# Fitting a minibinder to the helices of LysR

How do you cover a stretch of oily side chains when charged ones lie all around it? That is the problem at this site on the transcriptional activator LysR from Pseudomonadota, whose helices present leucine and isoleucine beside lysine, arginine and acidic residues.

Target sequence: MKLRHLEIFYAVMTCGSLSRAAEALNISQPAASKALKSAEMRLGFTLFQRVRGKLLPTSEAITLFEKAQSIYQDLDNLRLLADNLARDPRAKITLGWSAKPGG

Starting minibinder, 89 residues: SEEEEYLEEVKEVAALLKDSGLSKEEIIRNAKEFASKAMGIKRDVKEFVKIILDLAKKNPEQLEEAKEYGKEFLEDIEKKLKRIKKKLQ

Computed backbone of the complex, before any changes:
């Protein structure tokens, strides 16, 4: 993905802290903090807030994360379906995916 | 329309599966499953972008930046979908 700001946001949400997210992305914590602030400035709303010194996600961040997580999970599932069809078309049942009738 | 886009996707994926060794019935079933999932992802991306824009309008001077961010996200996901679809060749 070319969206560096979404990567930082997603990492903080999944790792639970800015320092752990920075470690996971192999960047410094000041760099991660700056990138997150840039994302908030670009979006026009805050993603995190300080509550008694603890960095917690806003309700906006939670809503966006849940939707983003669903999108990435569905992309990964679709990638697995494509890999199975390319390698062994008859193995699709082992993935447990169900067909949804199209209109 | 969304239905027209779905049907075009089914046709495209079915064509990509023509040399897969699957029966015609299996090709159509898998093409429909792929198209349905891809359209669902596109729908979720549009909803994600709508949420961003609804939130950003609280700060009108940032709305244009939020629109560009939403456009970049949509383009990235569509590129990923195209890359996934190419695996079927």
């Amino acid at each position: 993905m070319k969206l560096r700001h979404l990567e930082i946001f997603y990492a903080v949400m999944t790792c639970g802290s800015l320092s752990r997210a920075a470690e996971a992305l192999n960047i410094s914590q000041p760099a991660a903090s700056k990138a997150l602030k840039s994302a908030e400035m670009r979006l026009g709303f805050t993603l995190f807030q300080r509550v008694r010194g603890k960095l917690l996600p806003t309700s906006e961040a939670i809503t966006l994360f849940e939707k983003a997580q669903s999108i990435y999970q569905d992309l990964d599932n679709l990638r697995l379906l494509a890999d199975n069809l390319a390698r062994d078309p008859r193995a699709k049942i082992t993935l447990g995916w169900s067909a949804k009738p199209g209109g | 329309s969304e239905e027209e886009e779905y049907l075009e996707e089914v046709k495209e994926v079915a064509a990509l599966l023509k040399d897969s060794g699957l029966s015609k019935e299996e090709i159509i079933r898998n093409a429909k499953e792929f198209a349905s999932k891809a359209m669902g992802i596109k729908r979720d991306v549009k909803e994600f972008v709508k949420i961003i824009l609804d939130l950003a309008k609280k700060n009108p001077e940032q709305l244009e930046e939020a629109k560009e961010y939403g456009k970049e996200f949509l383009e990235d996901i569509e590129k990923k979908l195209k890359r996934i679809k190419k695996k079927l060749q």

The structures here are predicted and every binding outcome is computed from them, so nothing is measured.

The binder meets the target mainly through its second and third helices. Each round makes one or two swaps in the reference, the best design so far, and swaps carry forward only when the variant replaces it.

## The loops and the surface around target R42

Round 1 changes two binder loops with L22M and Q62H. Binder L22 rests on target P89, and binder Q62 on target G44. If built, would this variant beat the reference?

Prediction: Probably not; they would be even. The methionine shifts to target L85, while the histidine keeps G44 and hydrogen-bonds to the target's M41 backbone. Both loops seem to tolerate these replacements.

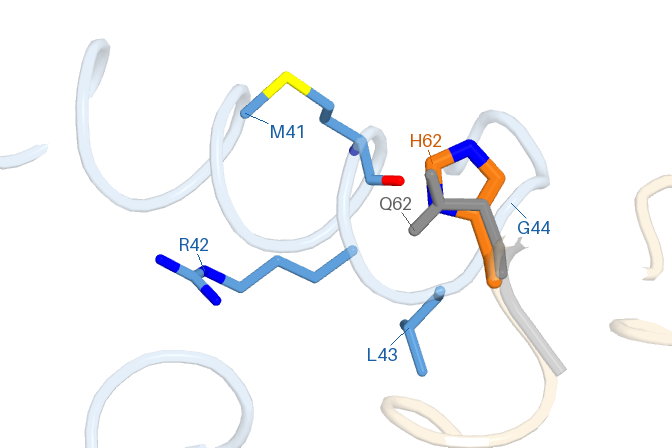
Q62H, with the old side chain gray, the new one orange, and target M41, R42, L43 and G44 blue. Throughout, dashed lines are the polar contacts of just the one model drawn; a bond that most other predictions lack is treated as absent in the text.

Binder A66, on helix 3, only grazes target R42 and L43. With A66Y, does the binder hold on any differently?

Prediction: Yes, its hold weakens. The tyrosine packs against both residues and hydrogen-bonds to the target backbone, but binder Q62 loses target G44. The ring may be too bulky for such a close approach.

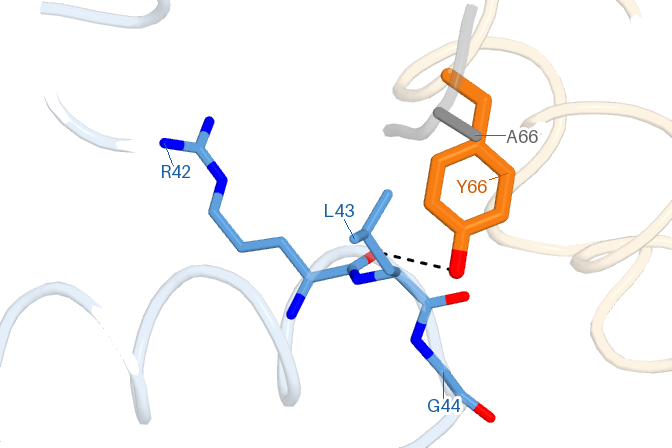
A66Y beside target R42, L43 and G44.

Binder I41, on helix 2, lies against target D74, L75 and L78. If I41N went in with A66F, at the alanine beside target R42 and L43, would the complex be more or less stable?

Prediction: Far less stable. No reliable pose emerges, so there are no contacts to read. A polar amide among leucines and crowding at binder position 66 are both plausible causes.

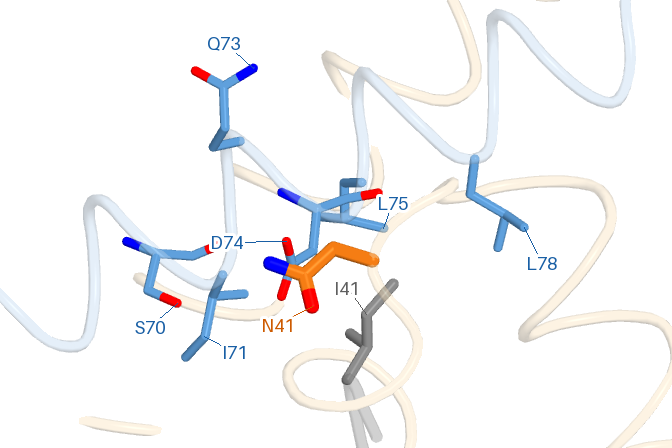
I41N laid onto the reference pose, near target I71, D74, L75 and L78.

Binder E33 touches target L81, and binder E72 forms a salt bridge with target R42. Would dropping the E33W and E72Y variant from the panel mean missing a better binder?

Prediction: No, it binds about the same. The tryptophan stays on target L81, while the tyrosine gives up the bridge and only brushes target L3. That bridge may be dispensable, unless the tryptophan offsets its loss.

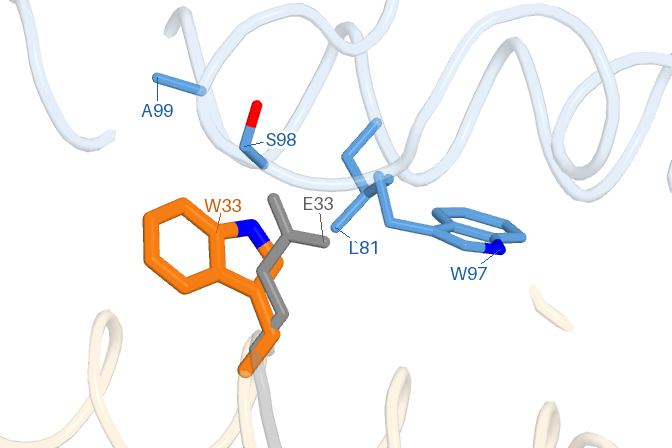
E33W with target L81 and W97.

Binder Y69, on helix 3, leans on target L43. What is the consequence of Y69R for binding?

Prediction: Reduced binding. The arginine loses that contact and sits near target R42, which also loses its packing with binder E65. Trading an aromatic surface for repulsion between positive charges likely explains the decline.

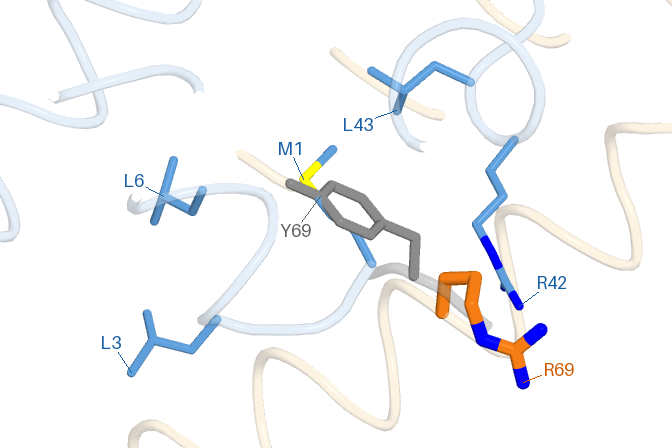
Y69R near target L6, R42 and L43.

Binder E26 skims target K92, and binder D76 has no lasting partner. Do E26Q and D76E make a better, worse or equivalent binder?

Prediction: Equivalent. The glutamine makes no persistent contact, and the longer acid reaches target L3, apparently adding little.

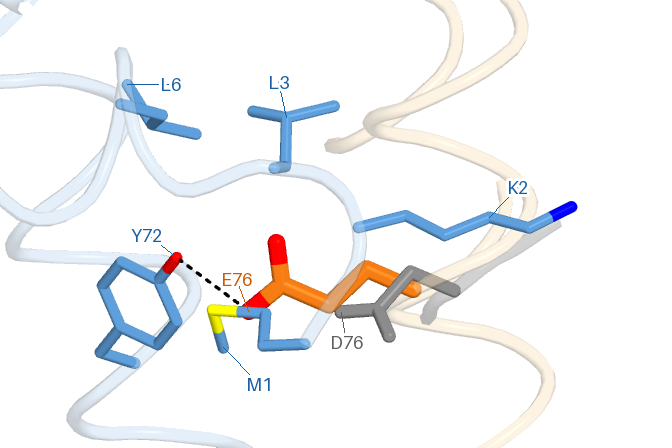
D76E near target M1, K2 and L3.

## The central helix, around target I71 and L75

Round 7 pairs K37I with G40R on helix 2. Binder K37 lies on target L78 and W97, while binder G40 has no regular contact. Would this variant outbind the reference?

Prediction: Most likely, yes, and it becomes the reference. The isoleucine packs against target D74 and L78, and the arginine forms a salt bridge with that same aspartate. Binder D44 also gains a hydrogen bond to target S70. A nonpolar group by the leucine and a positive charge by the acid both make chemical sense, though their contributions cannot be separated.

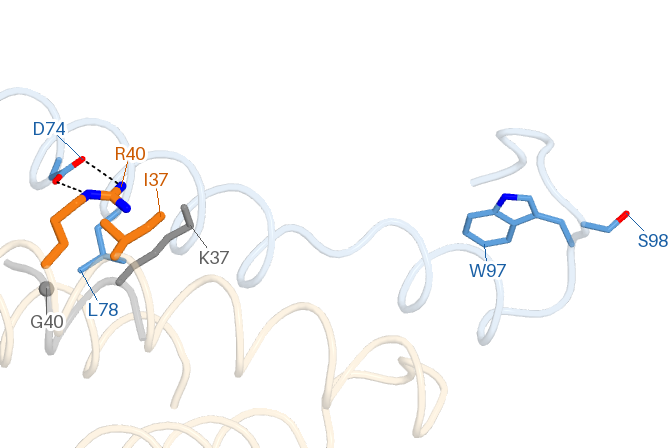
K37I and G40R with target D74, L78 and W97.

Binder I41 now contacts target D74 and L75, and binder A56 just reaches target L43 and F45. Do I41E and A56I change the binder's grip?

Prediction: Yes, it loosens greatly. The binder can no longer be placed with confidence. An acid beside target D74 and its neighboring leucines is a likely liability, echoing I41N, but added bulk at binder position 56 could also contribute.

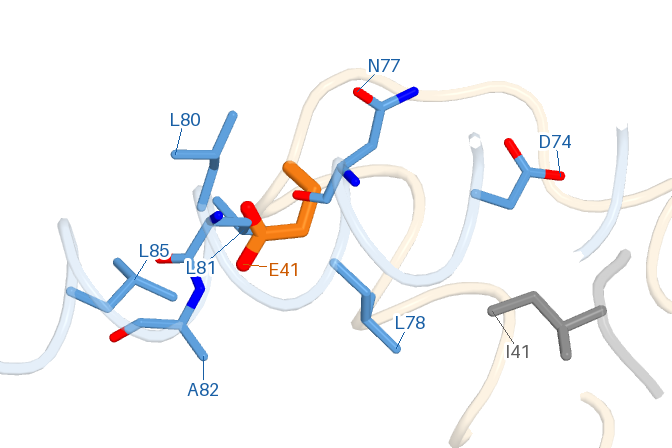
I41E laid onto the reference pose, with target D74, L78 and L81.

Binder V45 touches target I71, and binder F73 spans target L3, L6 and I71. Would V45A and F73Y leave the complex more or less stable?

Prediction: More stable, so both swaps join the reference. The alanine scarcely meets target I71, the tyrosine rests on target L6, and binder L55 gains target L64. The contacts do not readily explain the gain; perhaps the smaller residue lets the helices settle.

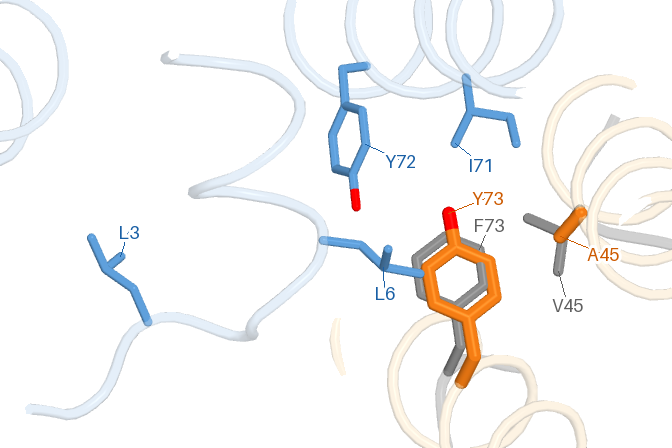
V45A and F73Y among target L3, L6, I71 and Y72.

Binder F48 sits among target L6, L64, K67, A68 and I71, while binder Y69 now covers target L6, A39, R42 and L43. Would skipping F48M with Y69Q mean overlooking a better binder?

Prediction: No, binding declines. The methionine loses target L6 and L64. The glutamine keeps target R42 and hydrogen-bonds to the target's M1 backbone, but leaves the leucines. New polar contacts seem not to repay the nonpolar surface given up.

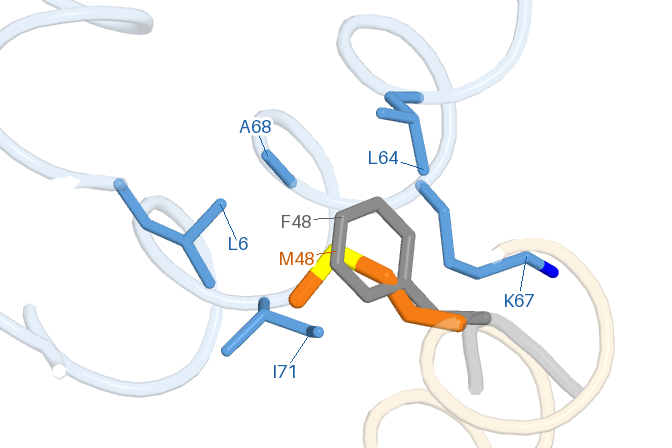
F48M with target L6, L64, K67, A68 and I71.

On helix 3, binder Y73 contacts target L6, and binder K80 lies on target L75 while pairing with target E7. Is the Y73P and K80N variant better, worse or equivalent?

Prediction: A worse binder. The proline touches target L3, while the asparagine loses the salt bridge and hardly reaches target L75 or R79. Proline lacks a backbone amide hydrogen and may distort the helix, although either swap could be responsible.

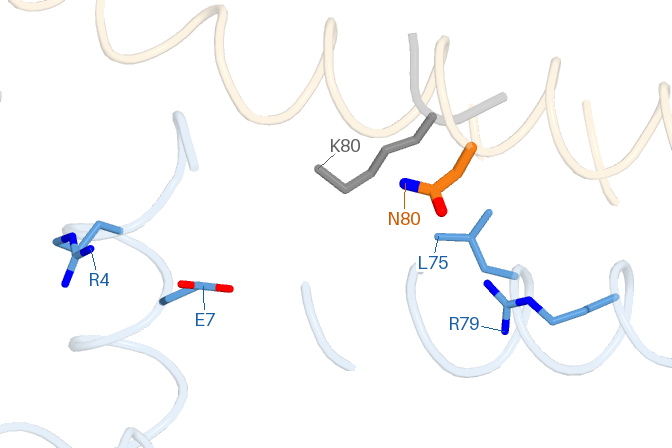
K80N near target E7, L75 and R79.

Round 12 returns to binder K80, with its contacts to target E7 and L75. Would K80E alone beat the reference?

Prediction: Most likely, yes, and the swap carries forward. The glutamate forms a salt bridge with target R79 and packs against target L3, while binder Y69 and E72 pick up target K2. With both charges within reach, this position apparently does better pairing with the arginine.

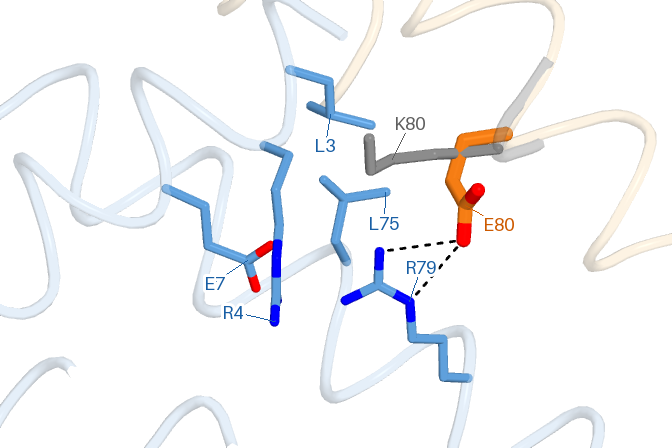
K80E with target L3, E7, L75 and R79.

## The patch around target F45 and L64, and the leucines beyond

Binder L55 nestles against target F45, E60, T63 and L64, and binder E65 forms a salt bridge with target R42. With L55W and E65Q, does the binder hold on differently?

Prediction: Yes, much more weakly. The tryptophan keeps the same neighbors, but the glutamine loses the bridge and nearly all contact. The missing charge is a reasonable suspect, as is the larger ring.

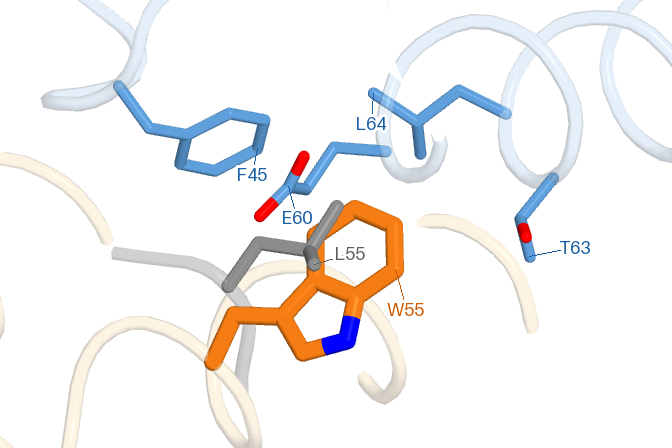
L55W against target F45, E60, T63 and L64.

Binder F34 covers target L78 and L81. If F34M went in with E65W, replacing the acid paired with target R42, would the complex gain or lose stability?

Prediction: It loses a great deal. The methionine keeps both leucines and adds target A82, while the tryptophan lies on target R42 without a salt bridge. Two steep declines now share the loss of binder E65, suggesting that its charge matters, though neither isolates it.

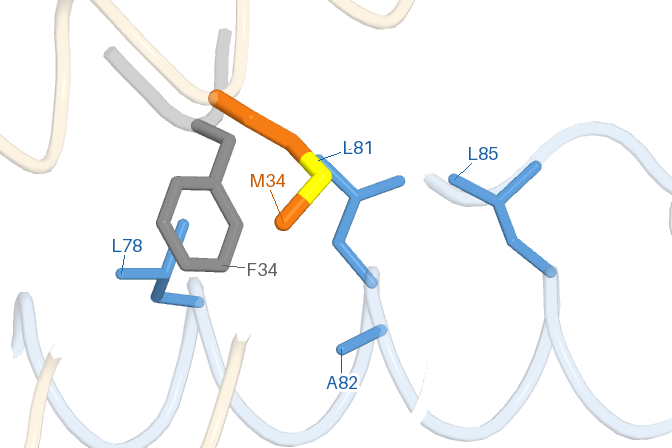
F34M with target L78, L81, A82 and L85.

F34W and F48V replace the binder's ring on target L78 and L81 and its ring among target L6, L64, K67, A68 and I71. Would leaving this pair out cost us a better binder?

Prediction: No, binding falls. The tryptophan retains its leucines and adds target A82, but the valine misses target L6 and L64. F48M loses the same partners, which points to a need for phenylalanine's reach.

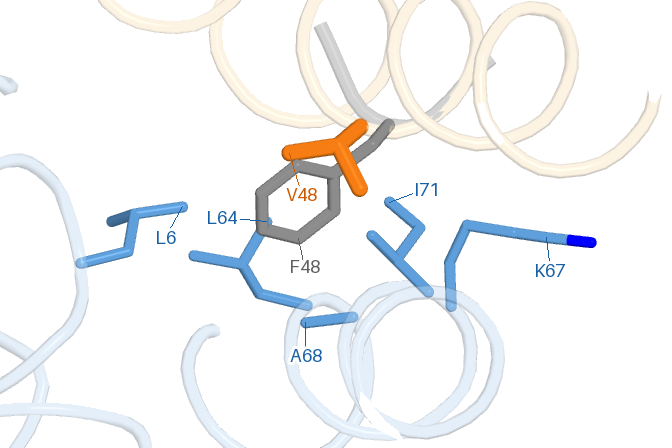
F48V with target L6, L64, K67, A68 and I71.

Binder L55 contacts target F45, E60, T63 and L64, and the binder's loop residue N59 hydrogen-bonds to the target's G44 backbone. What do L55A and N59F together mean for binding?

Prediction: Sharply reduced binding. Each new side chain touches only target F45, and binder Q62 loses a hydrogen bond to the target's M41 backbone. Thinner packing and lost backbone bonds may both contribute.

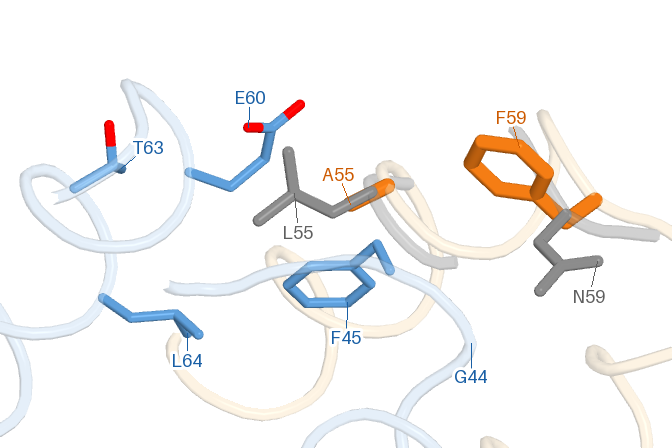
L55A and N59F near target G44, F45 and L64.

Binder A45 makes only glancing contact with target I71. Does A45F give a better, worse or equivalent binder?

Prediction: A worse one. The ring reaches target L3, L6 and I71, but binder F48 loses target A68 and binder Y69 loses target L6. It probably competes for space that neighboring rings already use well.

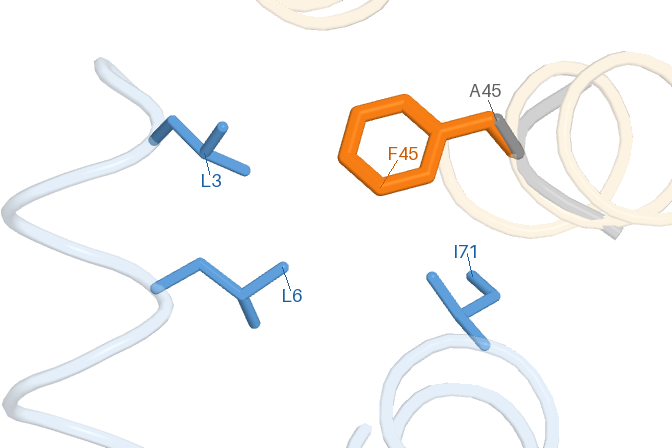
A45F among target L3, L6 and I71.

Binder N30, on helix 2, rests against target L85. If N30I were built, would it outperform the reference?

Prediction: Probably not; the two are about level. The isoleucine keeps that contact, while binder L17 loses target L85 and binder E33 loses target L81. Any benefit from the oilier side chain may be cancelled nearby.

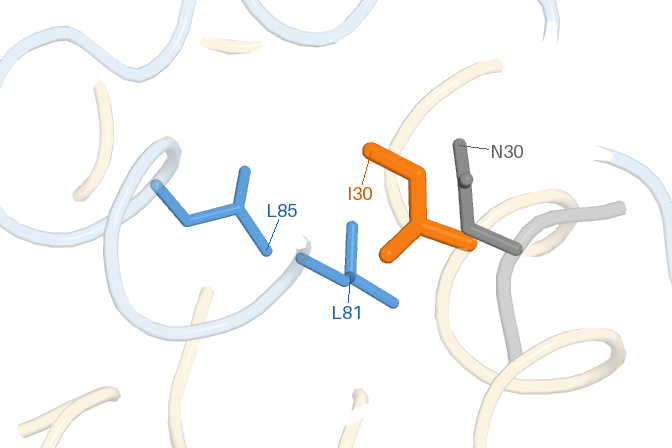
N30I beside target L81 and L85.

## The whole interface

The best design overall is the round 12 variant, carrying K37I, G40R, V45A, F73Y and K80E. It is predicted to bind far better than the start.

Its sequence: SEEEEYLEEVKEVAALLKDSGLSKEEIIRNAKEFASIAMRIKRDAKEFVKIILDLAKKNPEQLEEAKEYGKEYLEDIEKELKRIKKKLQ

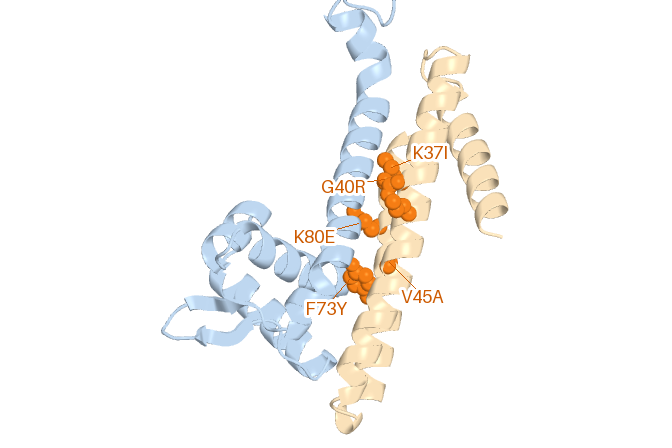
The whole final complex, with the target pale blue, the binder pale orange and side chains that differ from the start as orange spheres.

So what does this target want? The predictions favor a nonpolar strip on the binder: F34, I37 and I41 around target L78, F48 reaching target L6 and L64, and L55 beside target F45. They also favor aromatic rings at binder positions 69 and 73. In the final model, the first covers target L6 and L43, and the second packs against target L3 and L6 and hydrogen-bonds to target Y72.

Around that strip, they favor matched charges, with binder R40 facing target D74, binder E65 facing target R42 and binder E80 facing target R79, along with binder N59 bonding to the target backbone. Support is most direct for binder Y69 and E80, whose positions are tested by single swaps.

The predictions argue against large rings at binder positions 45 and 66, where alanine serves better, and against arginine at 69. Paired swaps suggest, less firmly, avoiding polar residues at binder position 41, smaller ones at 48, big size changes at 55, loss of the acid at 65 and proline at 73. Added contacts are a poor guide when they come at a neighbor's expense.